Side-chain swaps in a nanobody designed against NimA

The site addressed on NimA, a bacterial nitroimidazole reductase of the pyridoxamine 5'-phosphate oxidase superfamily, mixes hydrophobic side chains with charged groups and exposed backbone. A binder must cover the greasy surface without burying polar atoms that lack partners. All structures, and every gain, loss or tie reported here, are computed rather than measured.

Target sequence: MRKDVTDDPAIVAEVLRAAEFMSLAVQDAQGLYCVPVNFACRDGVLFFHSAKKGRKIEALRRAEAAGTSVAFSAATDLKVKTGDKACQWGYTFRCVLGSGTVRELSDPAEARAGLGVIMAKYAGSDDFPYDEGILTKTAVLALRVGQATARLKLA

Starting nanobody: QVQLVESGGGLVQPGGSLRLSCAASGFTFKLFGMAWFRQAPGKEREGVSWLFNRGGFKTYVDSVKDRFTISRHNANNTVYLQMNMLKPEDTAIYYCAAALLGIDAREEEEYNYWGQGTQVTVSS

Numbering is sequential along each chain, without an antibody scheme. Swaps are always in the nanobody, and each candidate is compared with the parent sequence, the best design so far.

The first candidate carries Phe32→Lys in CDR1 and Glu110→Ala in CDR3, and predicted binding worsens sharply. No reliable pose emerges. In the parent, Phe32 rests on target Ile134, while Glu110 touches target Ala51 and forms a salt bridge with target Lys56. Either change could be responsible.

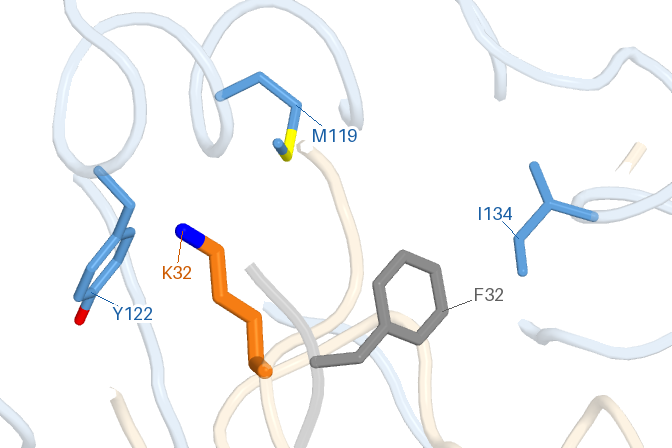
Phe32→Lys laid onto the parent's pose near target Met119, Tyr122 and Ile134, with the old side chain gray, the new one orange and target residues blue. Each close-up shows one of several predicted models, with close polar atoms joined by dashes; the text follows the consensus of the predictions, so the two can differ.

Assessed next, the CDR3 variant Leu101→Phe, Gly102→Lys is predicted to bind about as strongly as the parent. Leu101 lies against target Asn38 and Tyr122; phenylalanine keeps Tyr122, reaches target Ile118 and Met119, and hydrogen-bonds through the backbone to target His49, which Lys102 also touches. The larger side chains fit without evident benefit.

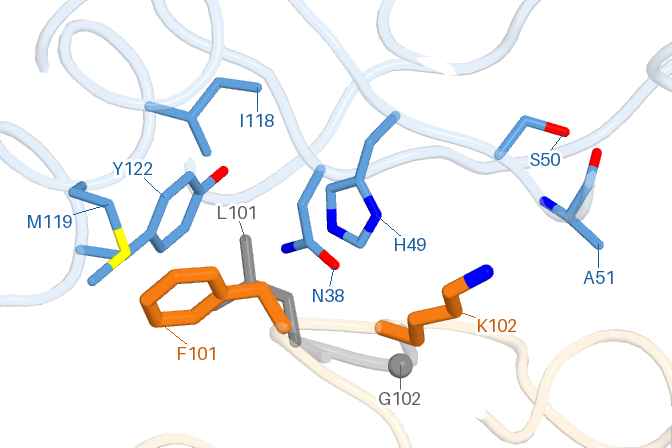
Leu101→Phe and Gly102→Lys near target Asn38, His49, Ile118, Met119 and Tyr122.

Under Thr28→Ile and Lys30→Arg in CDR1 and Asn112→His in CDR3, predicted affinity goes up. Ile28 packs against target Phe128, which threonine only grazes, and Arg30 just reaches target Tyr122 and Ala123. His112 keeps asparagine's contact with target Ile134 and adds hydrogen bonds to target Lys137 and Thr138. Both packing and polar pairing may contribute, and all three swaps enter the parent sequence.

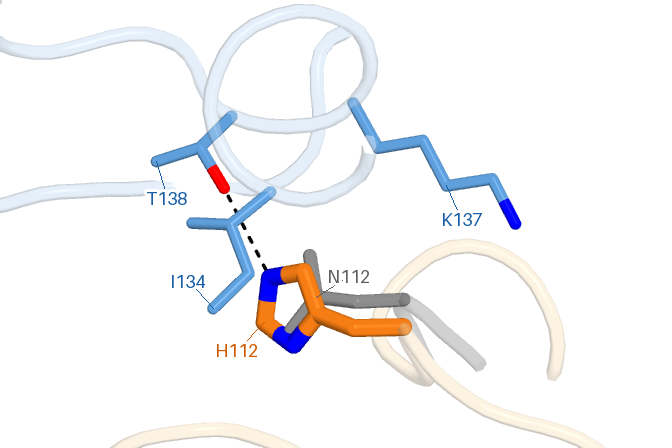
Asn112→His near target Ile134, Lys137 and Thr138.

With Arg30→Lys and Leu100→Pro, predicted binding worsens greatly, and the pose is uncertain. Leu100, in CDR3, sits against target Met119 and Ile134 and makes a backbone hydrogen bond to target His49. Proline lacks an amide hydrogen and constrains the loop, making it a likelier cause than the return to Lys30.

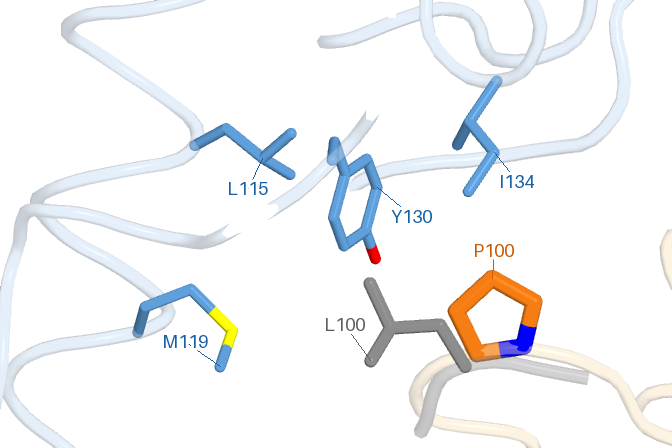
Leu100→Pro near target Leu115, Met119, Tyr130 and Ile134.

The Arg30→Pro, Leu100→Phe, Leu101→Ala candidate is predicted to bind far less strongly than the parent, with no dependable pose. Alanine is probably too short to replace leucine against target Asn38 and Tyr122, and proline may distort CDR1. The effect of Phe100 cannot be separated from these.

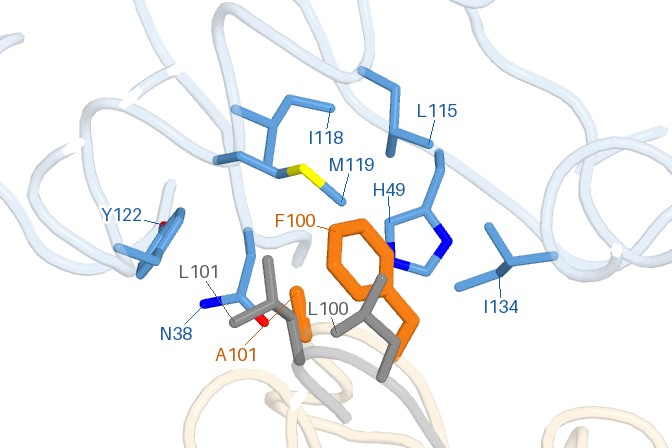
Leu100→Phe and Leu101→Ala near target Asn38, His49, Met119, Tyr122 and Ile134.

Under Leu100→Met, Leu101→Ser and Glu110→Leu, predicted affinity drops steeply. The model finds no convincing placement. Methionine remains hydrophobic, but serine strips most of the packing surface from position 101, and Leu110 cannot pair with target Lys56.

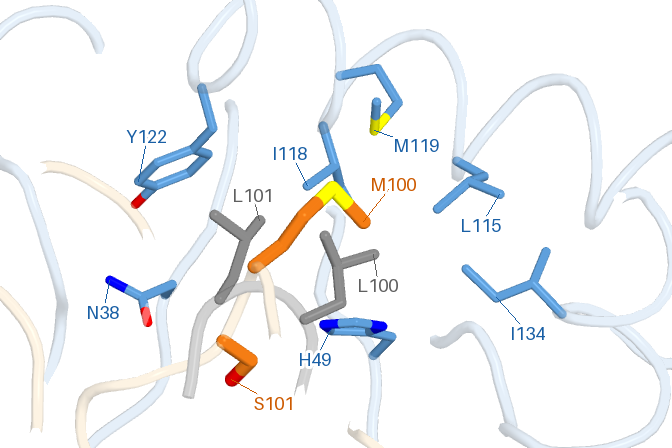
Leu100→Met and Leu101→Ser near target Asn38, His49, Met119, Tyr122 and Ile134.

The next candidate combines Arg54→His in CDR2 with Tyr113→His in CDR3, and predicted binding holds. The salt bridge from position 54 to target Glu20 becomes a hydrogen bond, with added packing there and on target Phe21. His113 loses tyrosine's hydrogen bond to target Asp131 but stays on target Ile134, suggesting that another ring can serve. The parent is retained.

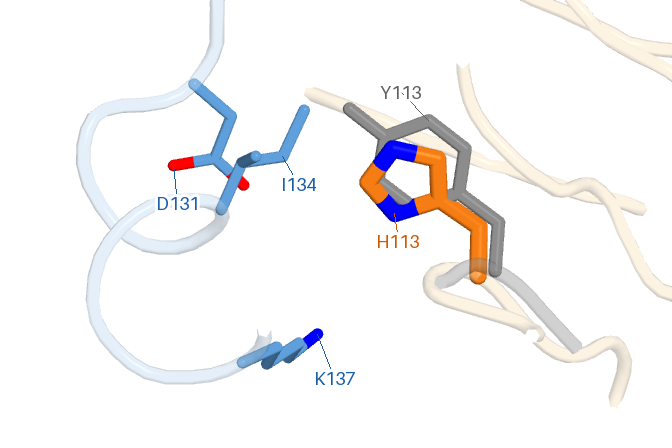
Tyr113→His near target Asp131, Ile134 and Lys137.

The His112→Ser, Tyr113→Arg variant is predicted to bind less strongly than the parent. Ser112 touches target Lys137 but loses histidine's hydrogen bonds, and Arg113 forms a salt bridge with target Asp131. Neither now covers target Ile134, and the charge pair apparently does not compensate.

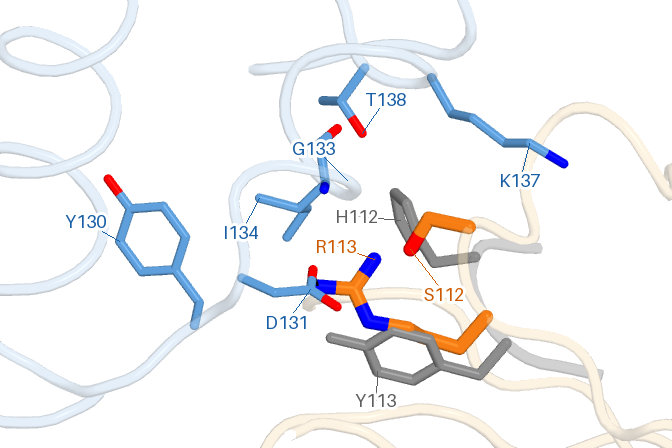
His112→Ser and Tyr113→Arg near target Asp131, Ile134, Lys137 and Thr138.

Under Arg54→Phe, Leu101→Tyr and His112→Ser, predicted affinity falls substantially. No trustworthy pose results. Phe54 cannot pair with target Glu20, Ser112 gives up a ring, and Tyr101 may push a hydroxyl toward hydrophobic target Ile118 and Met119. Their separate effects are unknown.

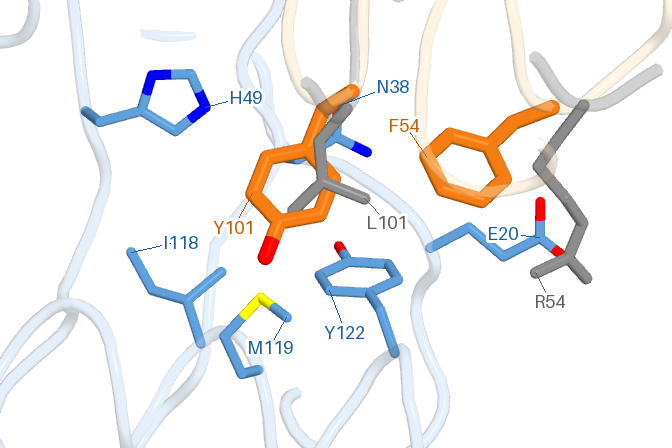
Leu101→Tyr and Arg54→Phe near target Glu20, Ile118, Met119 and Tyr122.

With Arg30→His, Leu100→Ser and Tyr113→Lys, predicted binding worsens markedly, and the complex cannot be placed reliably. Two side chains that cover target Ile134 in the parent become small or charged, plausibly leaving this hydrophobic patch exposed.

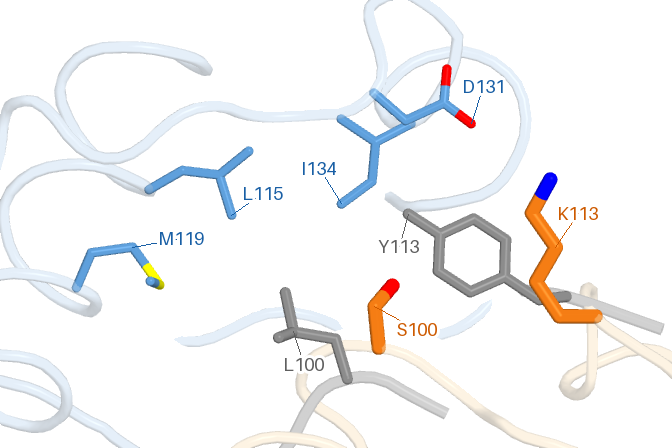
Leu100→Ser and Tyr113→Lys near target Leu115, Met119, Asp131 and Ile134.

The Phe32→Tyr, Gly102→Ser candidate is predicted to bind more strongly than the parent. The contacts do not readily explain this: Tyr32 withdraws from target Ile134, and Ser102, like glycine, only brushes target Asn38. Elsewhere, Arg30 gains a hydrogen bond to the backbone of target Tyr122, while Ile28's packing and Glu110's salt bridge disappear. Both swaps are carried forward.

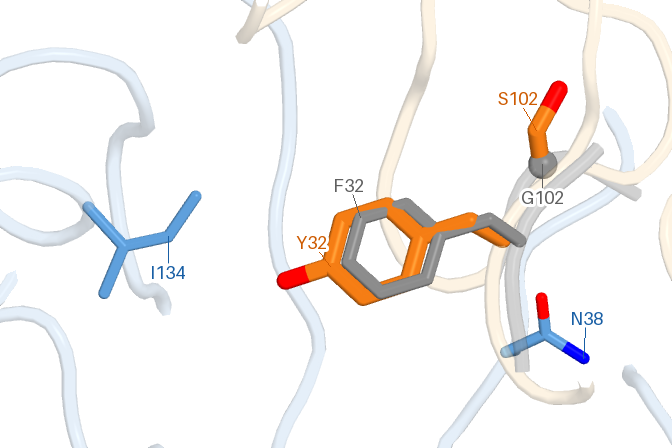
Phe32→Tyr and Gly102→Ser near target Asn38 and Ile134.

Under Lys58→Thr in CDR2 and Leu100→Phe, predicted affinity holds steady. Position 58 makes no lasting contact either way. Phe100 keeps leucine's contacts and adds packing on target His49 and Leu115, while Leu101 and Ser102 gain backbone hydrogen bonds. Losses elsewhere, including Arg30's hydrogen bond, may offset this. Neither swap is kept.

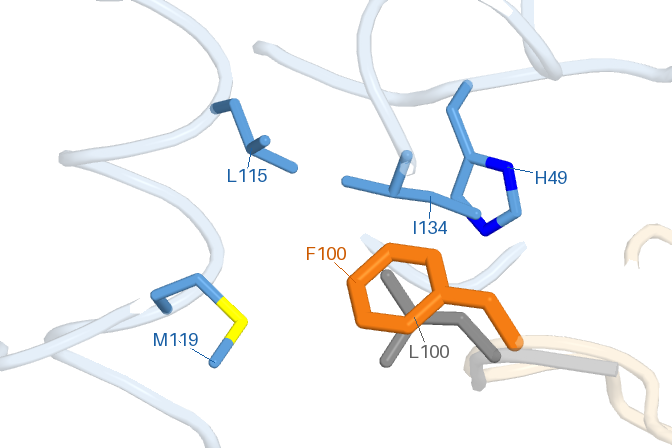
Leu100→Phe near target His49, Leu115, Met119 and Ile134.

With Asn53→Ala in CDR2 and Leu100→Arg, predicted binding worsens severely. Ala53 gives up only a faint contact with target Asn38. Arg100 reaches target Thr138 with a hydrogen bond but loses target Met119 and the backbone bond to target His49, and His112 loses its packing. A charge probably suits this hydrophobic pocket poorly.

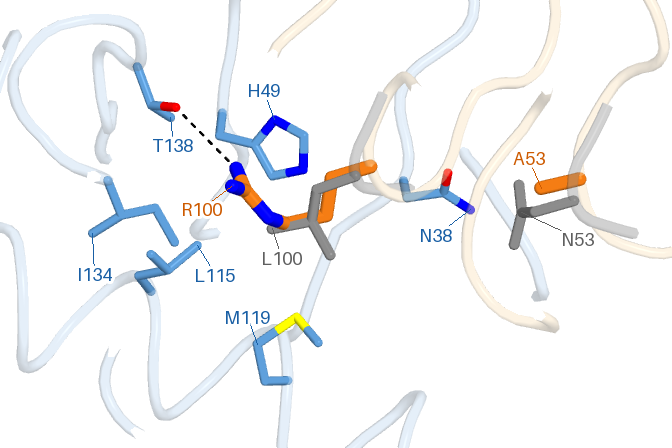
Leu100→Arg and Asn53→Ala near target Asn38, His49, Met119, Ile134 and Thr138.

The Arg54→Pro, Ser102→Glu, Ile103→Val variant is predicted to bind about as well as the parent, which stays. Pro54 forfeits the salt bridge to target Glu20, while Glu102 gains contact with target His49. Val103, in CDR3, leaves target Asn38 but still covers target Phe21, Pro36 and Val37. The salt bridge thus appears dispensable in this combination.

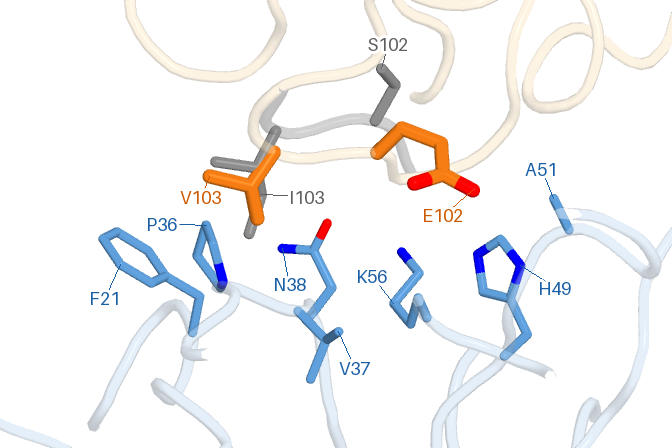
Ile103→Val and Ser102→Glu near target Phe21, Pro36, Val37, Asn38 and His49.

Under Gly56→Asp in CDR2, Leu100→Phe and Ile103→Val, predicted affinity rises. Phe100 again extends to target His49 and Leu115, Val103 keeps its hydrophobic patch, and Leu101 and Ser102 gain backbone hydrogen bonds to target His49 and Asn38, respectively. This time Arg30's hydrogen bond survives. Asp56 makes no steady contact, and the other two swaps have each appeared in ties, so credit belongs to the combination, which becomes the parent sequence.

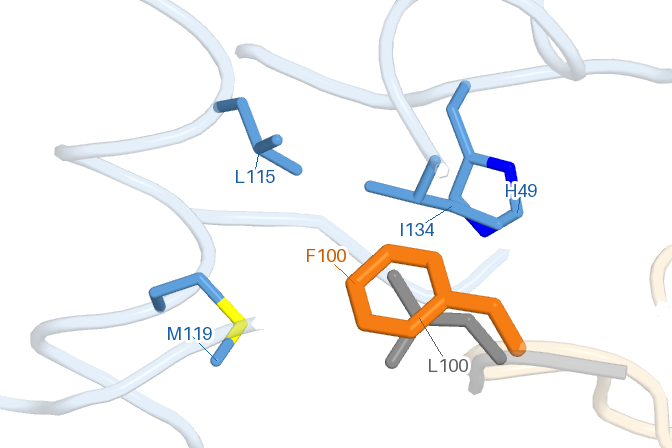
Leu100→Phe near target His49, Leu115, Met119 and Ile134.

With Gly26→Ala and Leu31→Lys in CDR1 and Ser102→Asp, predicted binding worsens sharply. Leu31 nestles against target Met119, Tyr122 and Ala123, whereas lysine only skims the last two, probably because its charge favors solvent. Asp102 loses the backbone hydrogen bond to target Asn38, and Ala26 loses a marginal contact with target Asp131.

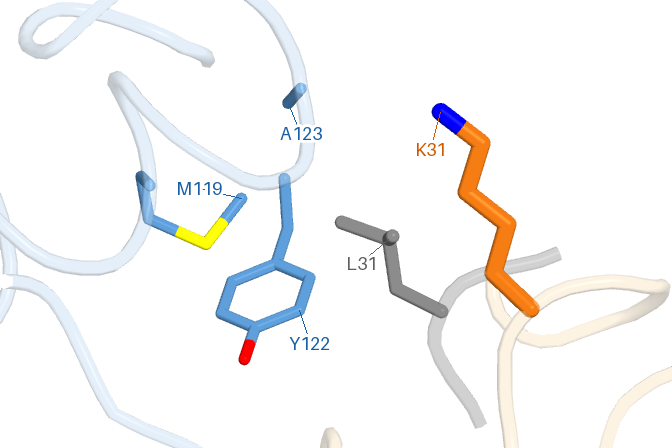
Leu31→Lys near target Met119, Tyr122 and Ala123.

The candidate with Phe27→Leu in CDR1 and Tyr113→Arg is predicted to bind less strongly than the parent. Position 27 loses only a glancing contact with target Asp131. Arg113 again forms a salt bridge there but surrenders tyrosine's packing on target Ile134 and Lys137 and its hydrogen bond to the Ile134 backbone, seemingly a poor exchange.

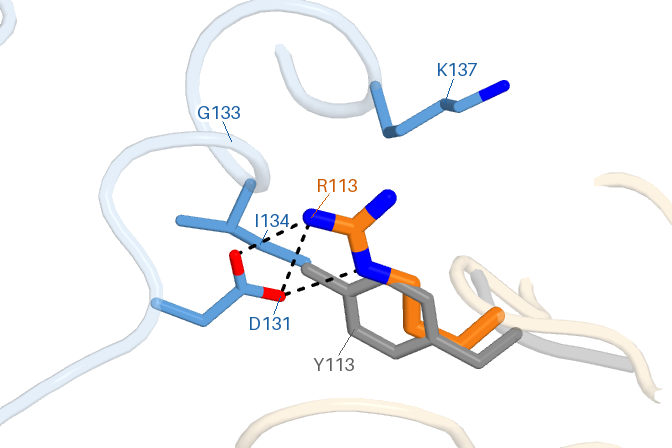
Tyr113→Arg near target Asp131, Ile134 and Lys137.

Under His112→Trp and Tyr113→Gln, predicted affinity goes down steeply. Trp112 preserves histidine's packing on target Ile134 and Lys137, but Gln113 scarcely reaches target Asp131, and Ser102 loses its backbone hydrogen bond. The missing ring at 113 is the likelier cause.

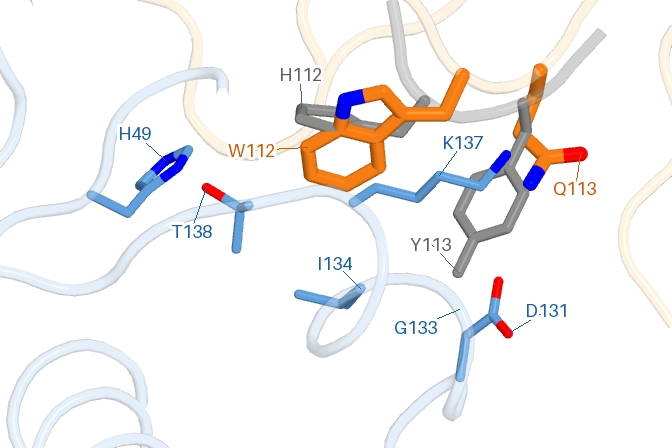
His112→Trp and Tyr113→Gln near target Asp131, Ile134, Lys137 and Thr138.

The best design carries Thr28→Ile, Lys30→Arg, Phe32→Tyr, Gly56→Asp, Leu100→Phe, Gly102→Ser, Ile103→Val and Asn112→His. It is predicted to bind far better than the start, with a confidently modelled interface in which Tyr32 also hydrogen-bonds to target Asp131.

Final nanobody: QVQLVESGGGLVQPGGSLRLSCAASGFIFRLYGMAWFRQAPGKEREGVSWLFNRGDFKTYVDSVKDRFTISRHNANNTVYLQMNMLKPEDTAIYYCAAAFLSVDAREEEEYHYWGQGTQVTVSS

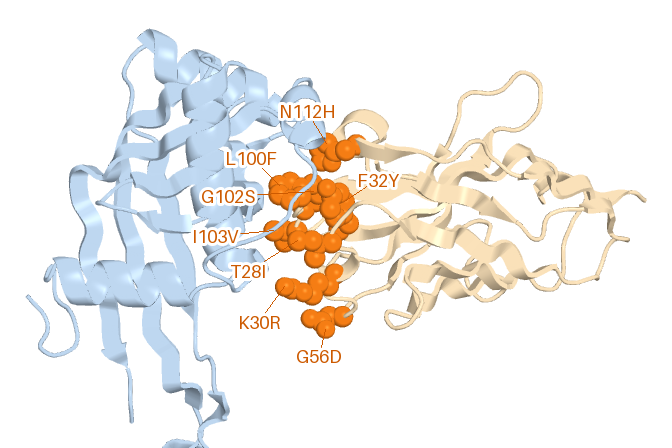
The final complex, with the target pale blue, the nanobody pale orange and side chains that differ from the start as orange spheres.

The predictions favor hydrophobic coverage secured by backbone hydrogen bonds, chiefly from CDR3. Nanobody position 100 suits leucine or phenylalanine against target Met119 and Ile134, 101 suits the same pair against target Tyr122, and 103 suits isoleucine or valine over target Phe21, Pro36 and Val37. Rings are favored at 112 and 113, histidine and tyrosine in the best design, covering target Ile134 and Lys137. In CDR1, Leu31 supplies further packing and Arg30 bonds to the target backbone. Positions 54 and 102 tolerate more variety. Although these swaps are only tested in combination, the predictions argue against proline or charge at 100, small side chains at 100 or 101, lysine at 31, and trading the ring at 113 for a flexible polar side chain, even one that gains a salt bridge.